Antibody swaps against a Burkholderia pentapeptide repeat protein

The target is a pentapeptide repeat-containing protein from Burkholderia, possibly just one domain of it: MEGADLSRLDLRGVRFERGALAEASFVGATLAQTAWIRCRARQTSFASADLEDARFQSCDLHDTNRRRSKLGSWCFDECHQNR

The starting antibody Fv, numbered sequentially along each chain: VH: DVQLQESGPSLVKPSQTLSLTCSVTGDPIKIVVWSWIRKFPGNRLEYMGYVFFTGETNYNPSLKSRISITRDTSKNQYYLDLNSVTTEDTATYYCANYLGEYWGQGTLVTVSA VL: DIVLTQSPATLSVTPGNSVSLSCRASQSVKKLLHWYQQKSHESPRLLIKFASELASGIPSRFSGSGSGTDFTLSINSVETEDFGMYFCQQTDDGVGTFGGGTKLEIK

Backbone model:
């Protein structure tokens, strides 16, 4: 699995369905109001990303890096994650 | 900078499959979400769908049974296949990125017997 | 389905005057509403993203406002190069939808 570099991109409102995003980098990305549905995002970095009002449904979010991100009102439904 | 160019036939017969290619040059690594949009006679725009750079797709529900959007990242090309076309599919077809920051110049496809 | 209604369908203006174009959504789309210009024989061009943010390279005489269901594109001191079609698009429900357009023409 190769980690994609999507850092600092403006992807607001994008709907990610069934995304294979393990080990991807969204460092500093603008991801407000995105929807993530059945994505596999294990070990993905969201460091410093703007995730305000982002929604995650049925995603694998284990070992994600969320340091200094704007998490706001995260909405998780049936996701797998650790602290 | 990124440049997009549509290519494919300009005339397709009813019931056939419309197949178009979008070729991406310049700096394609910046393009994460690839879209197809069409403009009908009468200036109506329809967002047809998109493919994510990892291959996942999201289609307009009105087209879901007939549309396929795919990509070949080794060629920096993205493809539209629209099955079972009718004269109502006559339109100018555009490829574009996520929010239309970059557009191809468009290609008119006429569906006619 | 989210329906976007643009009004007026046609707007005639003398260059130098200011205009406002309306886009109304059948349900809230928050700020996920974008504006495009399309001139004859050209591809669409992004003007405003996320209701109010000016796209790169777009003159400051263009501005956008609104949230929820009511959105406005304003053009201050219309120039001859501004005539053409204007479309709104929402992206709140996946691939999104476009409005029917407003034609801006010379009076």
């Amino acid at each position: 699995m190769e980690g994609a570099d999507l850092s600092r991109l403006d992807l607001r409102g994008v709907r990610f369905e069934r995304g294979a995003l393990a080990e991807a980098s969204f460092v500093g990305a603008t991801l407000a109001q995105t929807a993530w549905i059945r994505c596999r995002a294990r070990q993905t970095s969201f460091a410093s990303a703007d995730l305000e009002d982002a929604r995650f449904q049925s995603c694998d979010l284990h070992d994600t890096n969320r340091r200094r991100s704007k998490l706001g009102s995260w909405c998780f439904d049936e996701c797998h994650q650790n602290r | 900078d990124v440049q997009l160019q549509e290519s494919g036939p300009s005339l397709v017969k009813p019931s056939q499959t419309l197949s178009l290619t979008c070729s991406v040059t310049g700096d394609p690594i910046k393009i994460v979400v690839w879209s197809w949009i069409r403009k009908f006679p009468g200036n109506r725009l329809e967002y047809m769908g998109y493919v994510f750079f990892t291959g996942e797709t999201n289609y307009n529900p009105s087209l879901k049974s007939r549309i396929s959007i795919t990509r070949d990242t080794s060629k920096n090309q993205y493809y539209l296949d629209l099955n079972s076309v009718t004269t109502e599919d006559t339109a100018t077809y555009y490829c574009a990125n996520y929010l239309g920051e970059y557009w191809g110049q468009g290609t008119l496809v006429t569906v006619s017997a | 389905d989210i329906v976007l209604t643009q009004s007026p369908a046609t707007l005639s203006v003398t260059p130098g005057n200011s205009v406002s174009l309306s886009c109304r959504a059948s349900q809230s789309v928050k700020k996920l509403l974008h504006w495009y210009q399309q001139k004859s024989h050209e591809s669409p061009r992004l003007l405003i993203k996320f209701a109010s943010e000016l796209a790169s390279g777009i003159p400051s005489r263009f501005s956008g406002s609104g949230s929820g269901t009511d959105f406005t594109l304003s053009i201050n001191s219309v120039e001859t190069e501004d005539f053409g079609m204007y479309f709104c698009q929402q992206t709140d429900d996946g691939v999104g939808t476009f409005g029917g357009g407003t034609k801006l023409e010379i009076k």

Every structure and binding outcome here is a computed prediction, and none has been measured.

Round 1. We swap heavy K to E at position 30 and heavy F to M at position 52. The pair is expected to reduce affinity. In the starting design, our incumbent, K30 in CDR-H1 only grazes target L9, while F52 in CDR-H2 rests against target F16 and L21. The variant cannot be placed with confidence, so its contacts are unknown. Flexible methionine may fill that hydrophobic site less well, but the charge reversal could also matter.

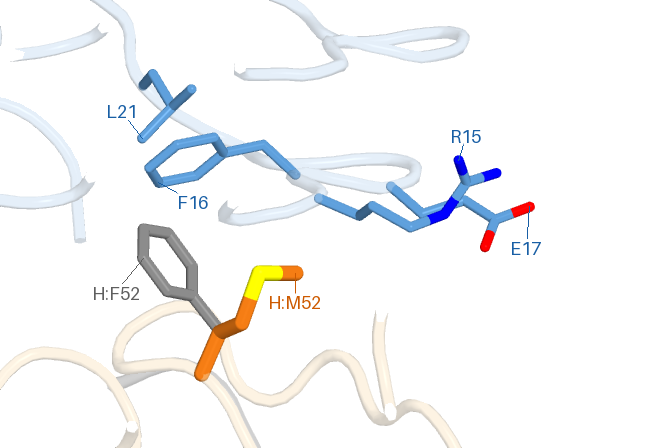
Heavy F to M at position 52 near target R15, F16, E17 and L21, with the old side chain gray, the new one orange and target residues blue. Each close-up shows one of several predicted models, with close polar atoms joined by dashes; the text goes by what most predictions agree on, which may be fewer bonds.

Round 2. Still from the starting design, we try heavy F to M at position 53 and light E to Q at position 53. Together they are expected to reduce affinity. Heavy F53 covers target A4, L6 and L21. Light E53, in CDR-L2, forms a salt bridge with target R12, though it also lies near the like-charged target D10. No reliable pose emerges, but neutral glutamine would give up the attraction along with the repulsion.

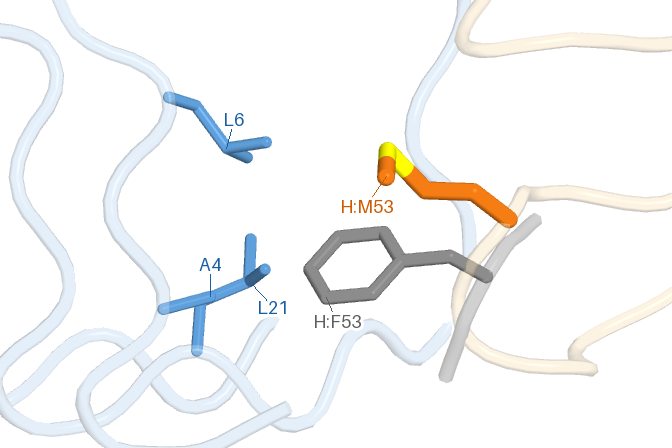
Heavy F to M at position 53, with target A4, L6 and L21.

Round 3. Next come heavy V to R at position 32 and light F to M at position 50. We expect reduced affinity. V32 sits against target L6 and L11, an awkward place for a long, charged arginine. F50 lies against target R12, and an aromatic face suits arginine's flat, positive end. With the new pose uncertain, either swap could be responsible.

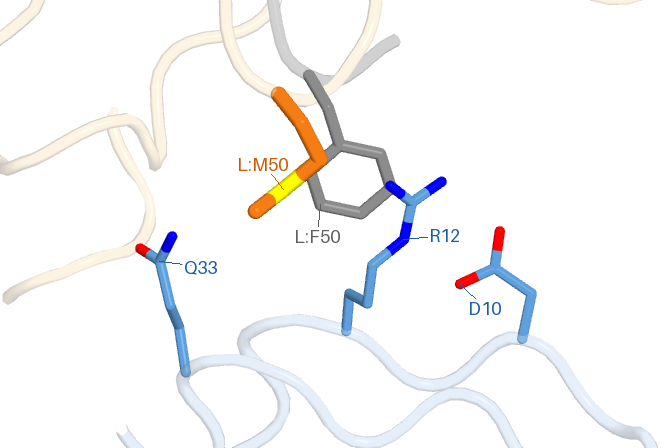
Light F to M at position 50, with target D10, R12 and Q33.

Round 4. Both swaps are in the light chain: F to L at position 50 and E to Q at position 53. The expected effect is reduced affinity. In the incumbent, these residues work on target R12 together, one by packing and the other by charge. The variant has no dependable pose, plausibly because the arginine loses its ring and its acid at once.

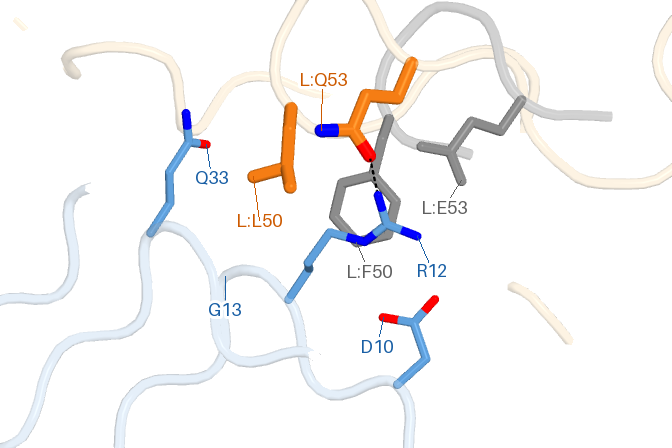
Light F to L at position 50 and E to Q at position 53, with target D10, R12, G13 and Q33.

Round 5. We change heavy T to V at position 54 and light L to Q at position 32. This combination is expected to reduce affinity. T54 only brushes target A20, whereas L32, in CDR-L1, fits against target G13 and Q33. A polar amide may be a poorer cover for glycine's exposed backbone than leucine, although we have no trustworthy pose to check.

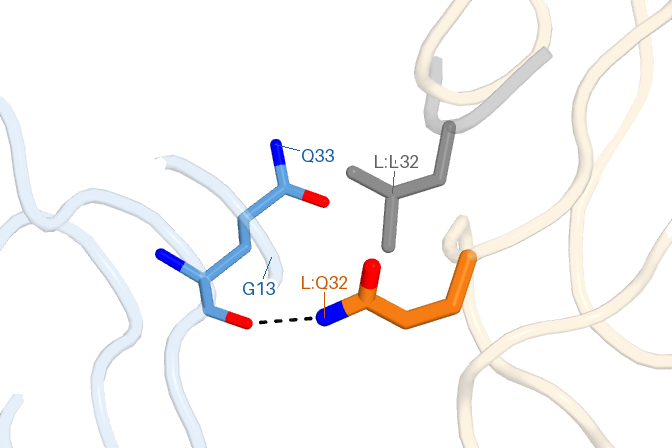
Light L to Q at position 32, with target G13 and Q33.

Round 6. Here we make heavy Y to F at position 98 and light E to P at position 53. Affinity is expected to fall. Y98, in CDR-H3, leans on target V14, and phenylalanine keeps its ring but drops its hydroxyl. Proline removes the charge that pairs with target R12 and restricts the backbone. That looks like the harsher swap, but the modelled pose is too uncertain to tell.

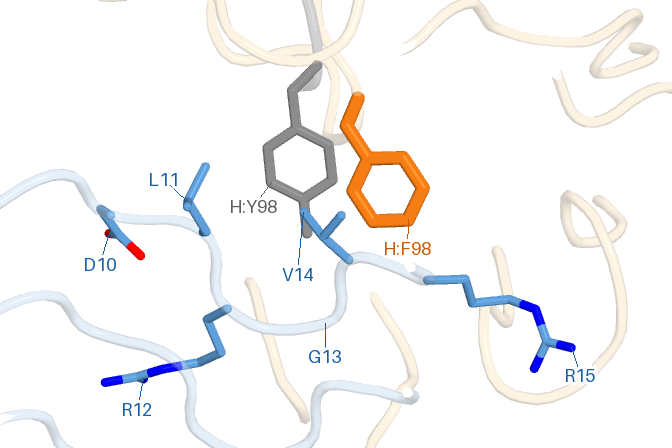
Heavy Y to F at position 98, with the target stretch from D10 to R15.

Round 7. The swaps are heavy E to I at position 56 and light K to G at position 30. They are expected to enhance affinity. E56, in CDR-H2, lay against target R18, while I56 settles on target F16 and G19. Light position 30 skims target Q33 both before and after. Elsewhere, heavy V32 picks up target L9, and heavy F52 trades target L21 for L6 and L11. Better hydrophobic cover of target F16 is a likely explanation, though the glycine may contribute. We carry both swaps forward in a new incumbent.

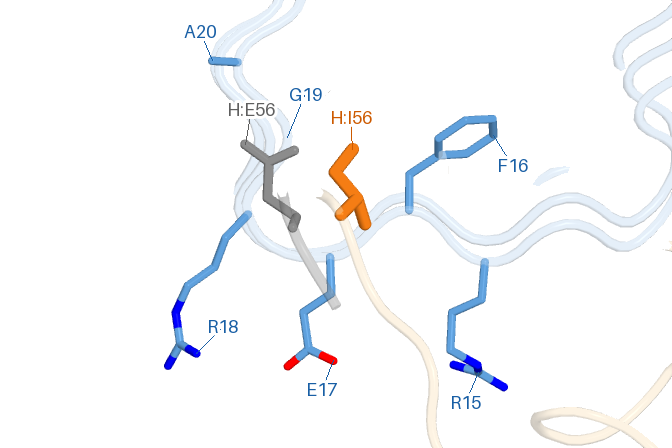
Heavy E to I at position 56, with the target stretch from R15 to A20.

Round 8. On that design, we try heavy F to H at position 52 and heavy I to V at position 56. The result is an expected reduction in affinity. F52 was touching target L6, L11 and F16, and I56 was touching target F16 and G19. The variant finds no convincing pose. Histidine is more polar and valine is shorter, so both may loosen the packing around target F16.

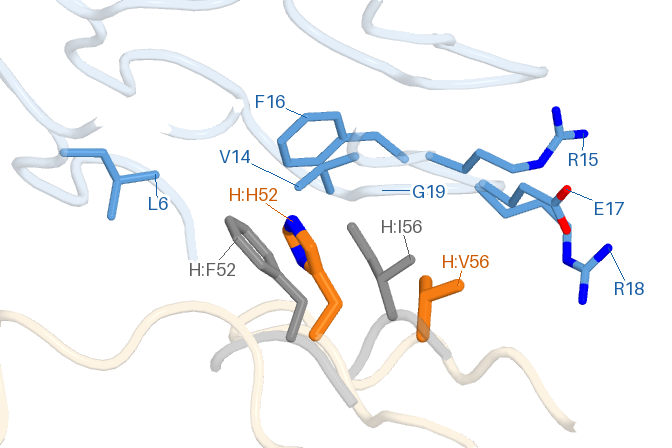
Heavy F to H at position 52 and I to V at position 56, with target L6 and the stretch from V14 to G19.

Round 9. We turn to light V to A at position 29 and light D to S at position 92. Affinity is expected to stay about the same. V29 had a glancing contact with target Q33, and D92, in CDR-L3, made a hydrogen bond to it. Neither replacement keeps a steady contact, which suggests those interactions add little, perhaps because water can satisfy the glutamine instead. The incumbent stays.

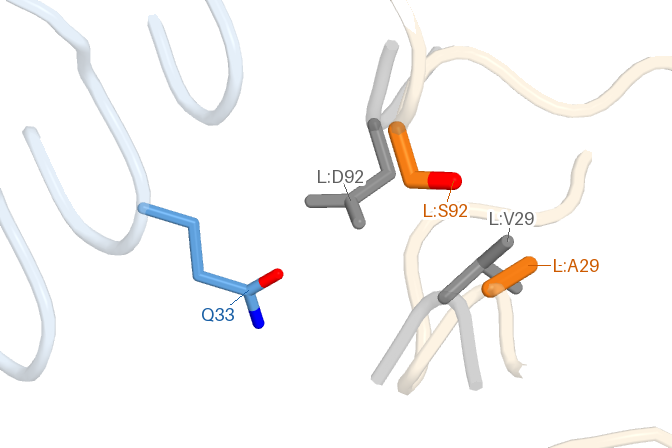
Light V to A at position 29 and D to S at position 92, with target Q33.

Round 10. Now it is heavy Y to I at position 98 and light D to T at position 92. We expect little change in affinity. In the incumbent, Y98 hydrogen-bonds to the backbone of target R12 and packs against target V14, which I98 scarcely reaches. T92 loses the bond to target Q33. Meanwhile, heavy F52 moves from target L6 and L11 onto V14. That shift may compensate, but the contacts do not fully explain the tolerance. Neither swap is kept.

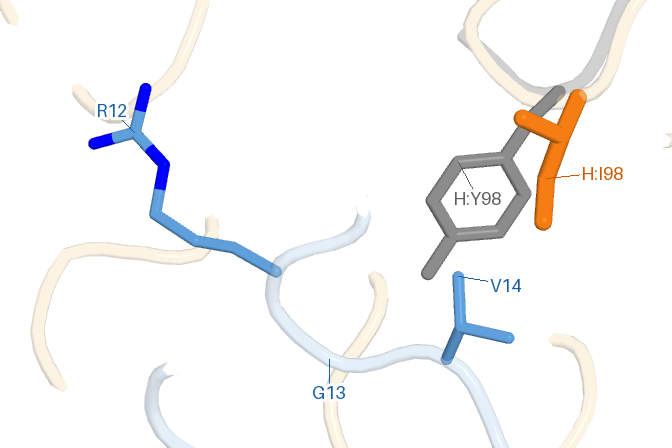
Heavy Y to I at position 98, with target R12, G13 and V14.

Round 11. We pair heavy Y to V at position 98 with light F to L at position 50. These are expected to reduce affinity sharply. Both original rings engage target R12, Y98 at its backbone and F50 by packing, and no credible pose remains without them. Since isoleucine was tolerated at heavy 98, suspicion falls on light 50, although the smaller valine may add to the cost.

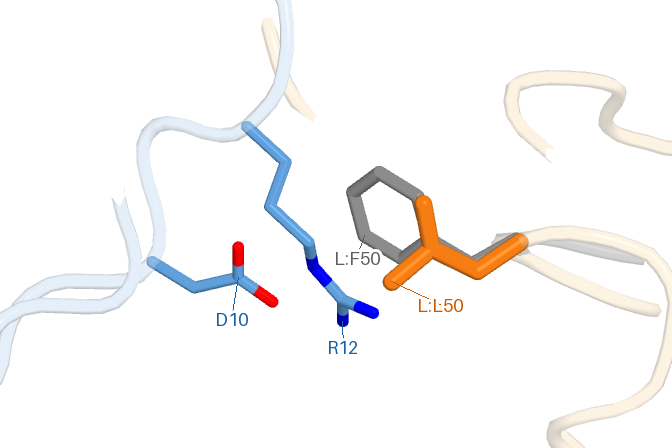
Light F to L at position 50, laid onto the earlier design's pose, with target D10 and R12.

Round 12. This variant has heavy T to S at position 54 and light F to P at position 50. It is expected to reduce affinity. T54 makes only faint contact with target L21, and serine is a mild change. Proline offers target R12 no aromatic face and may distort CDR-L2. It is the likelier cause, though the variant's placement is unresolved.

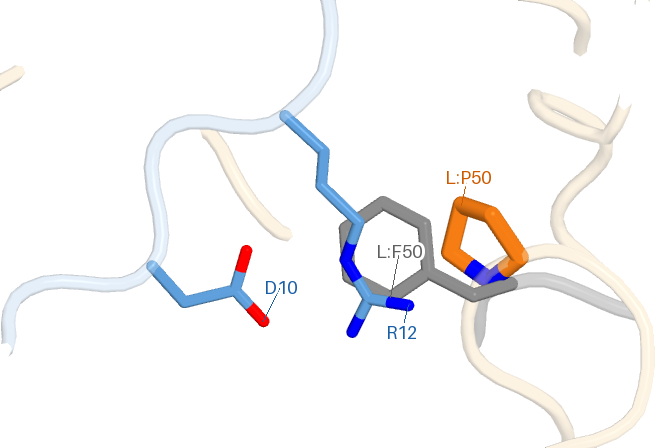
Light F to P at position 50, with target D10 and R12.

Round 13. We combine heavy F to K at position 52 with light F to L at position 50. A large reduction in affinity is expected. Lysine brings a charge to where F52 met target L6, L11 and F16, and leucine takes away the ring beside target R12. No firm pose is found, perhaps because separate parts of the interface are disturbed together.

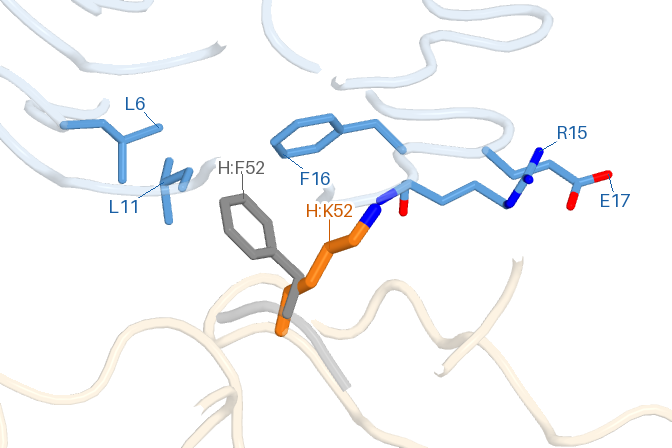
Heavy F to K at position 52, laid onto the earlier design's pose, with target L6, L11, R15, F16 and E17.

Round 14. Both swaps are in the heavy chain: V to I at position 33 and F to I at position 52. The pair is expected to enhance affinity. V33 hardly reached target L11, whereas I33 packs against target V14, as heavy Y50 now does too. I52 keeps target F16 but lets go of target L6 and L11. So position 52 need not be aromatic. A compact, branched hydrophobe may fit where methionine, histidine and lysine did not, though we cannot separate its effect from that of I33. Both swaps join the incumbent.

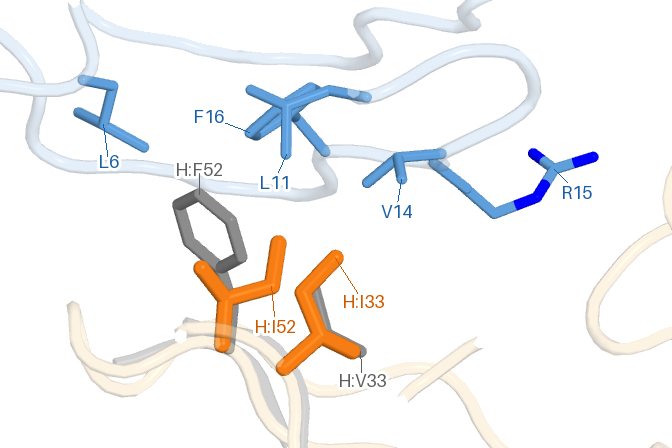
Heavy V to I at position 33 and F to I at position 52, with target L6, L11, V14, R15 and F16.

Round 15. From there, we try light G to Y at position 30 and light F to L at position 50. Affinity is expected to drop steeply. G30 just grazes target Q33, and a bulky tyrosine might crowd that spot or strain the loop. The ring against target R12 is again gone, and the pose is again undetermined. Leucine at light 50 has now accompanied a predicted loss with several different partners.

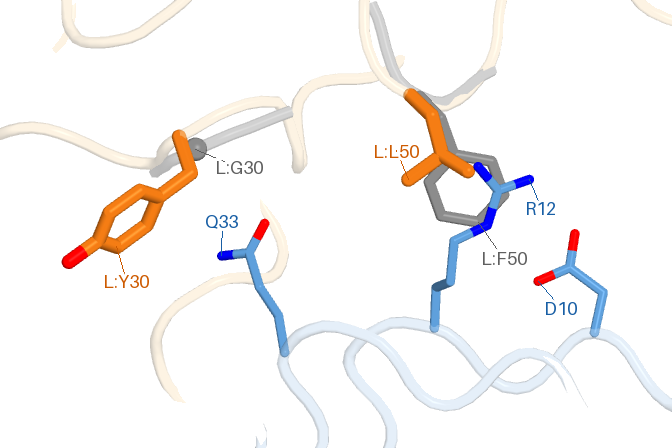
Light G to Y at position 30 and F to L at position 50, laid onto the earlier design's pose, with target D10, R12 and Q33.

Round 16. We make heavy K to G at position 30 and light V to T at position 95. These swaps are expected to enhance affinity. In this incumbent, K30 has no steady target contact, and G30 only brushes target L9. Light 95 has no steady contact either way. Elsewhere, heavy Y98 gains a hydrogen bond to the backbone of target V14. The loops may be settling differently, but the local contacts explain little. Both swaps are kept.

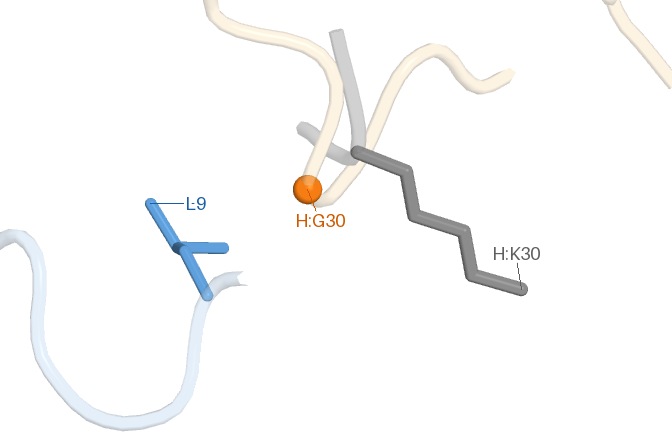
Heavy K to G at position 30, with target L9.

The best design overall is the one from round 16, carrying the swaps from rounds 7, 14 and 16: VH: DVQLQESGPSLVKPSQTLSLTCSVTGDPIGIVIWSWIRKFPGNRLEYMGYVIFTGITNYNPSLKSRISITRDTSKNQYYLDLNSVTTEDTATYYCANYLGEYWGQGTLVTVSA VL: DIVLTQSPATLSVTPGNSVSLSCRASQSVGKLLHWYQQKSHESPRLLIKFASELASGIPSRFSGSGSGTDFTLSINSVETEDFGMYFCQQTDDGTGTFGGGTKLEIK

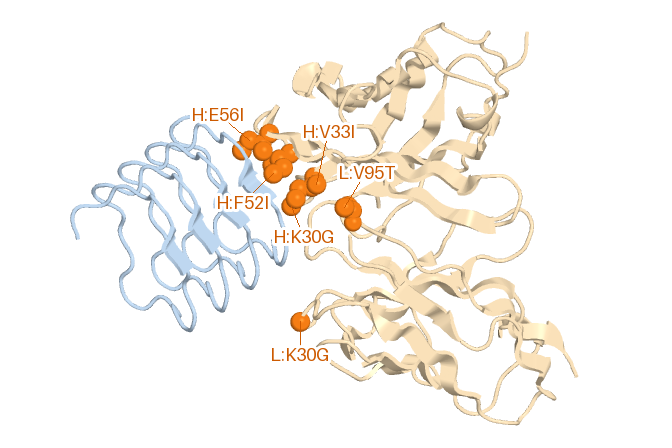
The whole final complex, with the target pale blue, the binder pale orange and side chains that differ from the start as orange spheres.

Its predicted affinity is far better than the starting design's, and its modelled interface is moderately confident. Because every swap came in a pair, the lessons about single positions are inferences.

On the heavy chain, the predictions favor hydrophobic cover for the target's nonpolar residues. I52 and I56 meet target F16, with I56 also reaching target G19 and L21. I33 and Y50 meet target V14, while V32 and F53 cover target L9 and L6, respectively. Y50 also hydrogen-bonds to the backbone of target R15, and Y98 to that of target R12, G13 and V14, although an earlier design tolerated isoleucine at 98.

On the light chain, they favor an aromatic ring at 50 and an acid at 53 for target R12, with leucine at 32 against target R12, G13 and Q33. The hydrogen bond from light D92 to target Q33 appears dispensable. Glycine is accommodated at position 30 of both chains, at the edge of the interface.

What the predictions disfavor is charged or polar side chains at heavy 32 and 52, removing the acid at light 53 and, most consistently, giving up the ring at light 50.